Mutating a nanobody against a DUF306 protein

An arginine lies among aromatic side chains on the strands of the target, a DUF306 domain-containing protein from Neoroseomonas, at the site where a nanobody is modelled to sit. All structures here are computed, and each change in binding reflects how a prediction rates that variant's interface, with nothing measured.

Target sequence: MPLSRRSAMLACLALTAAPAAFAQAPSNLSGHWRTDAIGAARLPATPHPDITFGAEGRAYGSSGCSRFMGGFTLDGAALRFDPIAGTRMACEPPAMEVEQRFLDALAAVRGWRLEGPALLLTDGTGATVLRLLRAEAG

Starting nanobody: QVQLVESGGGLVQSGDSLRLSCTASGRTSSIFLMGWYRQAPGKRRELVADIFREGKAKYADSVKGRFTISRDNTKDTVYLQMNSLKPEDTAVYYCNAADYRLNVQYWGKGTQVTVSS

Here is the predicted structure of the unmutated complex.
């Protein structure tokens, strides 16, 4: 003879929304960084592009001979830049080539990590597209 | 949609100081960078200094240590303090502003700085 069945109360799972990712960079990413390498290639003596991860999801700096600003979004180790606005300065090689390579690399960024004193910005495959060192204040 | 008005130029002697100012008016909310370029007769316009809205500045090597750029975001005004002026600083100084929303630049009409030896 079968035993009497008890009704199982279905527990309602409360869906708690994860906290929205802040537009502001965490302290170990924020601040001013100077480019040491683009991809595997060493930079010439000058120029060394720089980037500041600032407030309200805005990154800005020098891409070579031009100044730039772009929005960025950050979700943990995921990092992506919006289209970059710039001053579009004309300049001589190698600055113009460095500028093009730097801006192309920013467009490819999908993630970031720290490796010792270096900030590594990585593409969608995890390959490093920019290697940066923290720049000293002015 | 943005107008830039410079002031503060003039004729001075070598070693003197001048302070330039430039005020932006119009749709200024998306300006991310303001600064100064200069053009001497027969030369190309060159960057002197610029400053991001967030306060980070850059300078041409020829003016580092002598010139200081600053800005007052409540007045949409940028200043260039020019100390220890030299005859080679003689130029028309142009205010510039870069806008991220339209990805364009605006220019003032310029102010003459003349440094006599």

Residues are numbered sequentially along each chain, without an antibody scheme. Each round mutates the incumbent, the best design so far, and is judged against it.

Round 1. K56R, in CDR2, ranks worse. The original lysine rests against the target's His32 and hydrogen-bonds to it. Arginine keeps the charge with a broader tip, but the variant cannot be placed reliably, so its contacts offer no explanation.

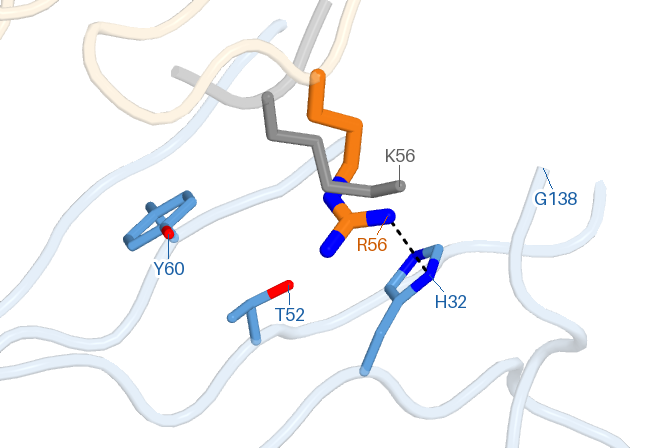
K56R near target His32, Thr52 and Tyr60, with the old side chain in gray, the new one in orange and the target's residues in blue. Only one of the repeated predictions is pictured each time, with dashes for its possible hydrogen bonds; the text goes by what most predictions agree on, which may be fewer bonds.

Round 2. Together, F32Y in CDR1 and E54F in CDR2 are predicted to diminish binding sharply. The nanobody's Phe32 lies against target Phe68 and Met69, and its Glu54 against Tyr60. One mutation adds a hydroxyl at a hydrophobic contact and the other trades a charge for a ring. The resulting complex is uncertain, and either could be responsible.

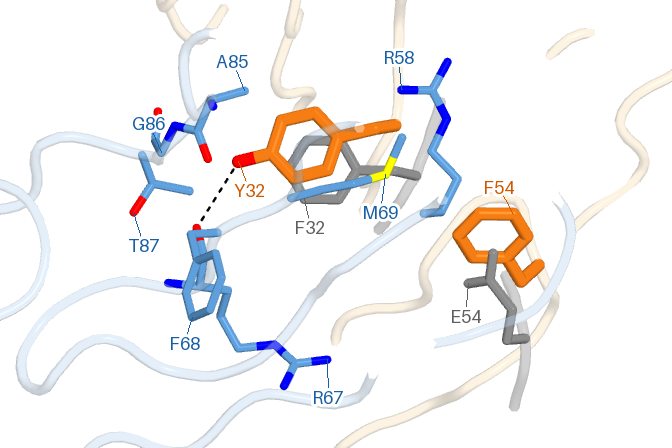
F32Y and E54F, with target Arg67, Phe68 and Met69 among the residues drawn.

Round 3. With K58Y in CDR2 and R101I in CDR3, predicted affinity is much lower. The nanobody's Lys58 hydrogen-bonds to target Ser62 and leans on Arg67, whereas its Arg101 has no lasting contact. This suggests position 58 as the cause, though no dependable structure emerges to show it.

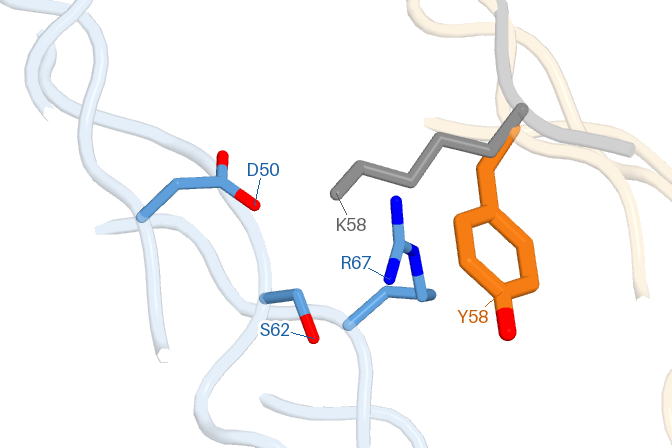
K58Y beside target Asp50, Ser62 and Arg67.

Round 4. R101I alone ranks about level with the incumbent and is not kept. Neither side chain holds on to the target, although the neighboring Tyr100 now meets target Arg58 and hydrogen-bonds to it. The loss in round 3 therefore seems to require the tyrosine at nanobody position 58.

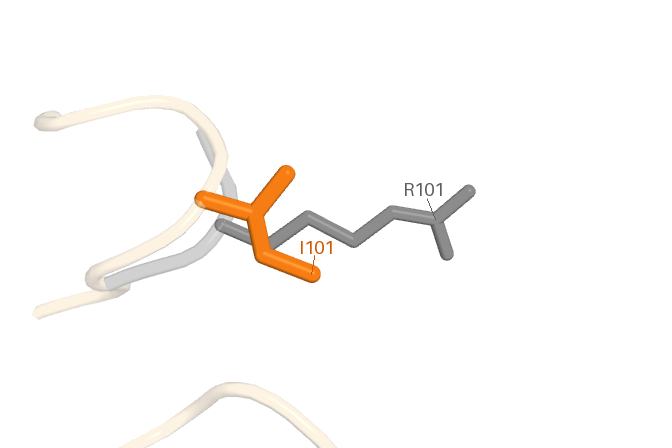
R101I, with no target residue close enough to draw.

Round 5. The CDR1 mutation L33R is expected to give a far weaker binder. Leu33 sits against target Arg67, and an arginine here would bring like charges together. Repulsion is a reasonable inference, although the variant's position on the target is unresolved.

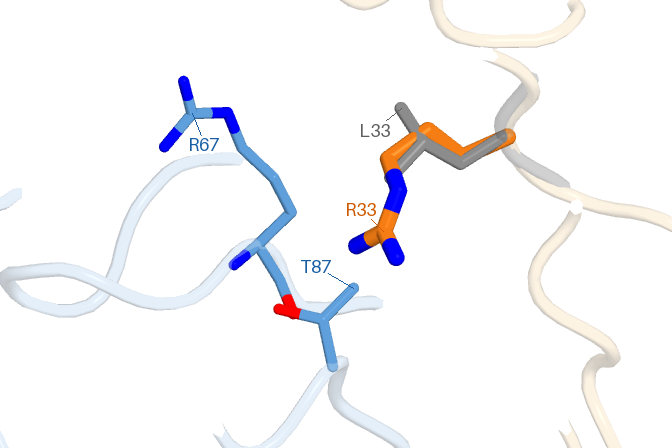
L33R, laid onto the earlier design's pose, near target Arg67 and Thr87.

Round 6. Combining S29K in CDR1 with E54H and K58Y in CDR2 ranks far worse. Ser29 has no regular partner, but the other mutations replace the glutamate on target Tyr60 and the lysine bonded to target Ser62. No trustworthy complex is predicted, and the three effects cannot be separated.

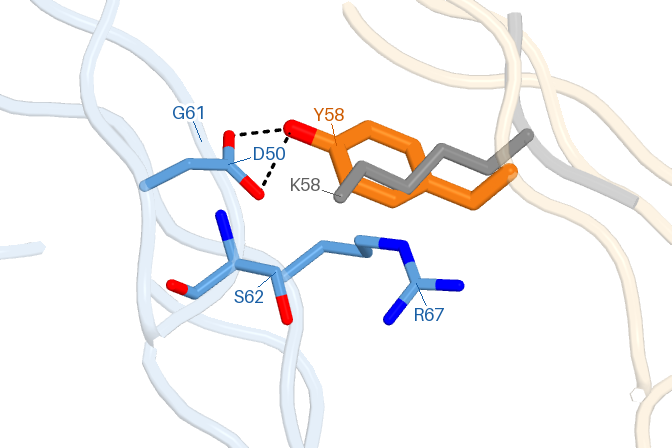
K58Y with target Asp50, Gly61, Ser62 and Arg67.

Round 7. The CDR2 pair F52L and K56S is computed to be highly unfavorable. The nanobody's Phe52 covers target Tyr60, Gly61 and Arg67, where glycine's lack of a side chain leaves room for a flat ring. Leucine may fill that space poorly, and serine may be too short to reach target His32. Both ideas remain inferences, as the variant has no clear placement.

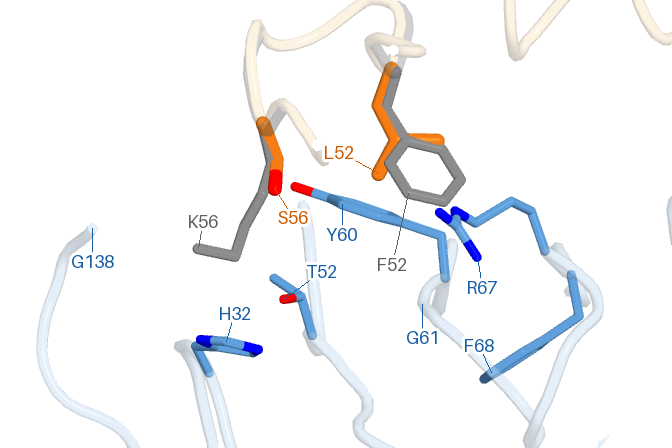
F52L and K56S, laid onto the earlier design's pose, near target His32, Tyr60, Gly61 and Arg67.

Round 8. Y100A with N103M, both in CDR3, leaves predicted affinity essentially unchanged, and the incumbent stays. Where Tyr100 rested on target Met69, alanine only grazes Met69 and Ala85. Methionine gives up Asn103's hydrogen bond to the backbone of target Gly86, but lies along Ile84 and Ala85. The nanobody's Phe32 also reaches Ala85 and Gly86, so gains may offset losses.

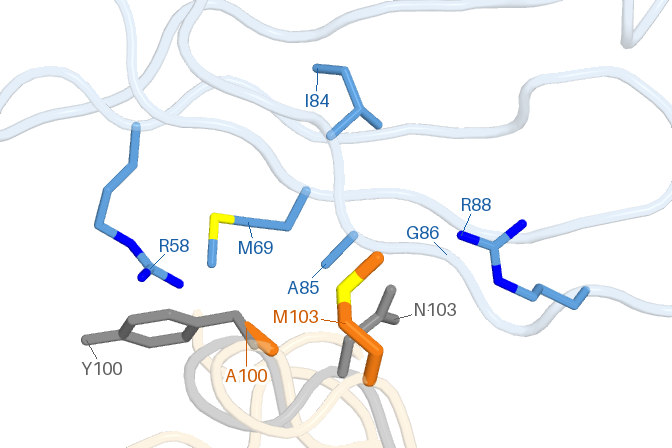
N103M and Y100A near target Met69, Ile84, Ala85 and Gly86.

Round 9. D50G and F52M, in CDR2, make a much weaker predicted binder. The nanobody's Asp50 forms a salt bridge with target Arg67, which Phe52 also touches. Removing both the charge and the ring plausibly leaves that arginine poorly held, but the modelled complex is too doubtful to tell which matters more.

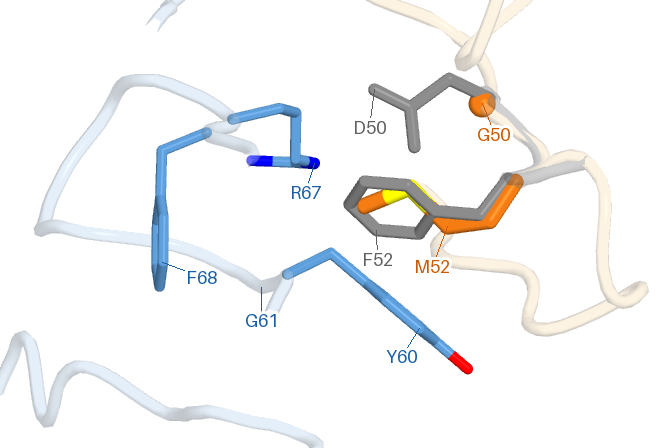
F52M and D50G, laid onto the earlier design's pose, near target Tyr60, Gly61 and Arg67.

Round 10. L33H in CDR1 plus K58W in CDR2 ranks far below the incumbent. Both original side chains flank target Arg67. A polar ring at one position or a very bulky ring at the other might disturb this arrangement, though no reliable structure shows how.

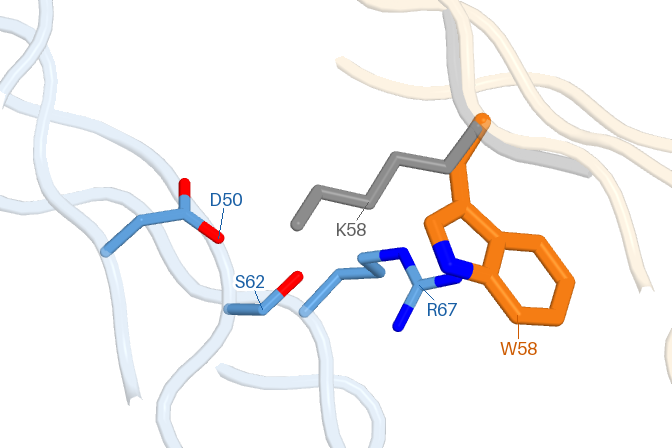
K58W, laid onto the earlier design's pose, beside target Asp50, Ser62 and Arg67.

Round 11. K56R, K58Y and R101I together are predicted to boost binding greatly, and this variant becomes the incumbent. The nanobody's Arg56 keeps the lysine's contacts with target His32 and adds a hydrogen bond to Thr52. Its Tyr58 lies against target Asp50, Ser62 and Arg67, with a hydrogen bond to Asp50 replacing the lysine's bond to Ser62. Ile101 stays out of steady contact. Since K56R loses alone and the other two lose as a pair, the effects are not additive. The two CDR2 side chains may support a fit that neither secures separately.

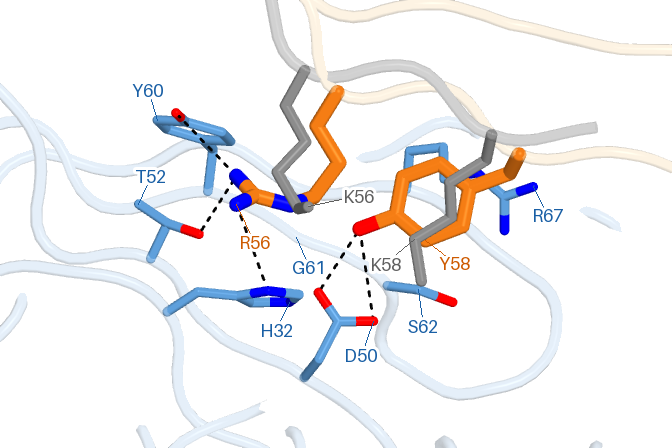
K56R and K58Y with target His32, Asp50, Thr52, Ser62 and Arg67.

Round 12. Predicted affinity is higher with N103D in CDR3, which is carried forward. In the incumbent, Asn103 touches target Ala85, hydrogen-bonds to the Gly86 backbone, and makes hydrogen bonds with Arg88. Aspartate has nearly the same shape and preserves this arrangement, while turning a hydrogen bond with Arg88 into a salt bridge. The added charge pairing probably explains the gain.

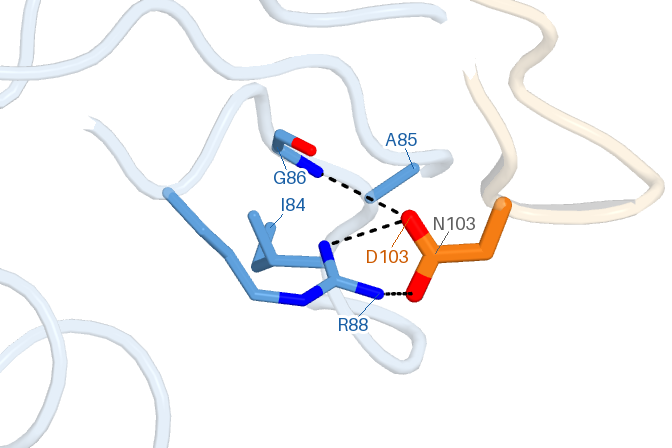
N103D beside target Ala85, Gly86 and Arg88.

Round 13. F52K, in CDR2, is computed to be very unfavorable. It replaces the ring over target Tyr60, Gly61 and Arg67 with a flexible, positive chain, and the complex becomes uncertain. Charge repulsion may contribute, but variants carrying leucine or methionine here also fare badly, so loss of the ring is the common thread.

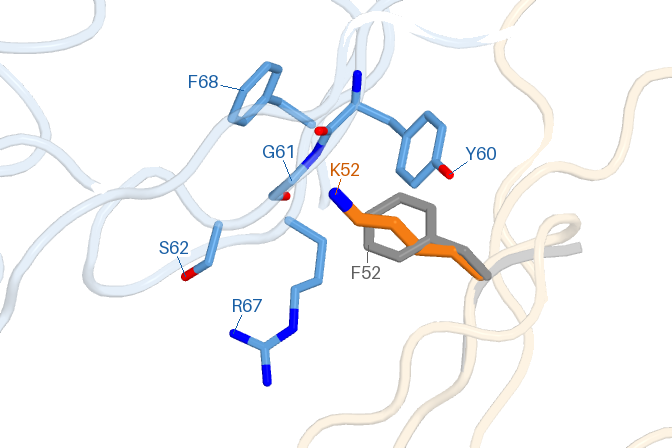
F52K, laid onto the earlier design's pose, near target Tyr60, Gly61 and Arg67.

Round 14. R53P in CDR2 with Y100F in CDR3 ranks better, giving a new incumbent. Tyr100 had touched target Arg58 and Met69, hydrogen-bonding to the former. Lacking the hydroxyl, Phe100 settles among target Arg67, Phe68, Met69 and the loop from Ala85 to Thr87. The whole nanobody shifts: its Phe32 meets target Arg58 and Tyr60, its Glu54 bonds to the Ala55 backbone, and its Arg56 loses the bond to Thr52. Position 53 has no persistent contact before or after, yet proline could stiffen CDR2, so neither mutation can take sole credit.

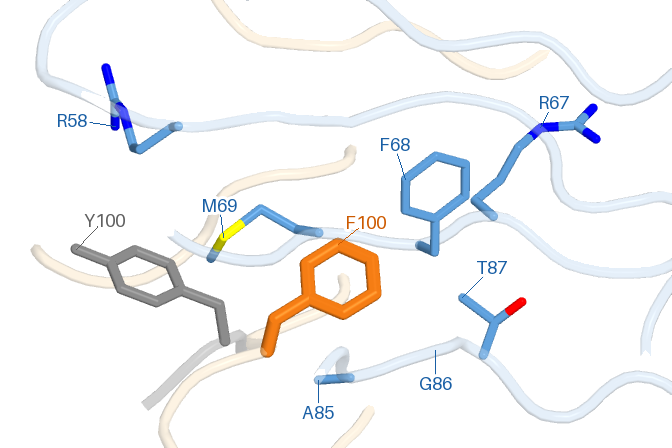
Y100F with target Arg58, Arg67, Phe68, Met69 and Ala85 to Thr87.

Round 15. D50N and Y58L in CDR2, with D103Q in CDR3, lower predicted affinity steeply. The amides remove the charges that pair with target Arg67 and Arg88, and leucine cannot make tyrosine's hydrogen bonds to target Asp50 and the Ser62 backbone. Any of these losses could matter, and the variant has no well-defined placement.

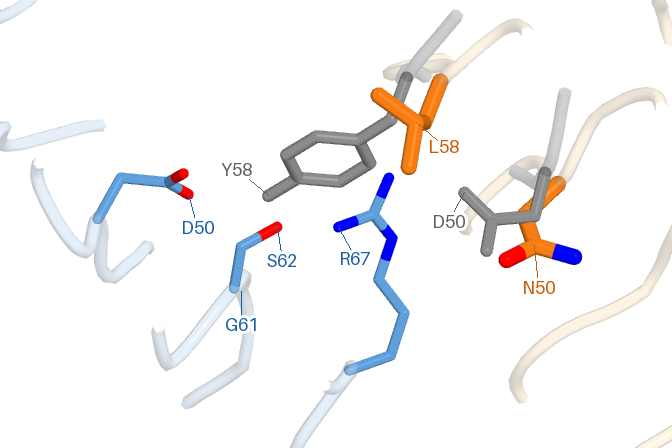
Y58L and D50N near target Asp50, Gly61, Ser62 and Arg67.

The best design overall comes from round 14 and carries R53P, K56R, K58Y, Y100F, R101I and N103D. It ranks far better than the start, and its interface is predicted with confidence.

Final nanobody: QVQLVESGGGLVQSGDSLRLSCTASGRTSSIFLMGWYRQAPGKRRELVADIFPEGRAYYADSVKGRFTISRDNTKDTVYLQMNSLKPEDTAVYYCNAADFILDVQYWGKGTQVTVSS

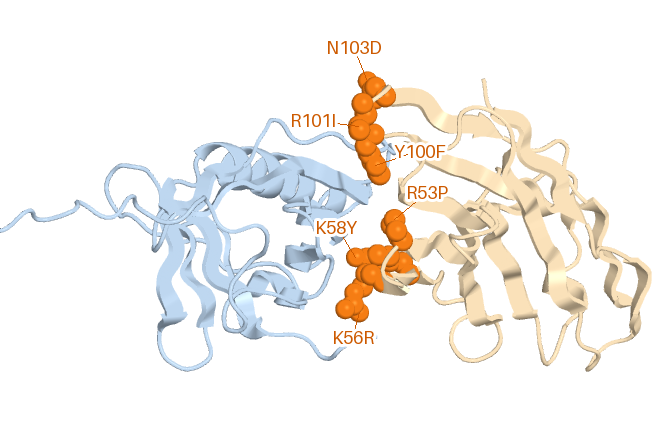
The final complex, with the target in pale blue, the nanobody in pale orange and the side chains that differ from the start as orange spheres.

Against this target, the predictions favor surrounding Arg67 with an acid at nanobody position 50, leucine at 33, and aromatic rings at 52, 58 and 100. Tyrosine at 58 is favored together with arginine at 56, which holds target His32. A second acid, at nanobody position 103, suits target Arg88. The nanobody's Phe32 and Glu54 meet target Tyr60, while its Gln105 bonds to the Thr87 backbone. Phenylalanine at 100 is supported only alongside proline at 53, and position 101 appears tolerant.

The predictions disfavor positive charge at nanobody positions 33 and 52, as well as combinations that strip away the acids or the ring at 52. They also caution against discarding a mutation after one loss, since its value can depend on its neighbors.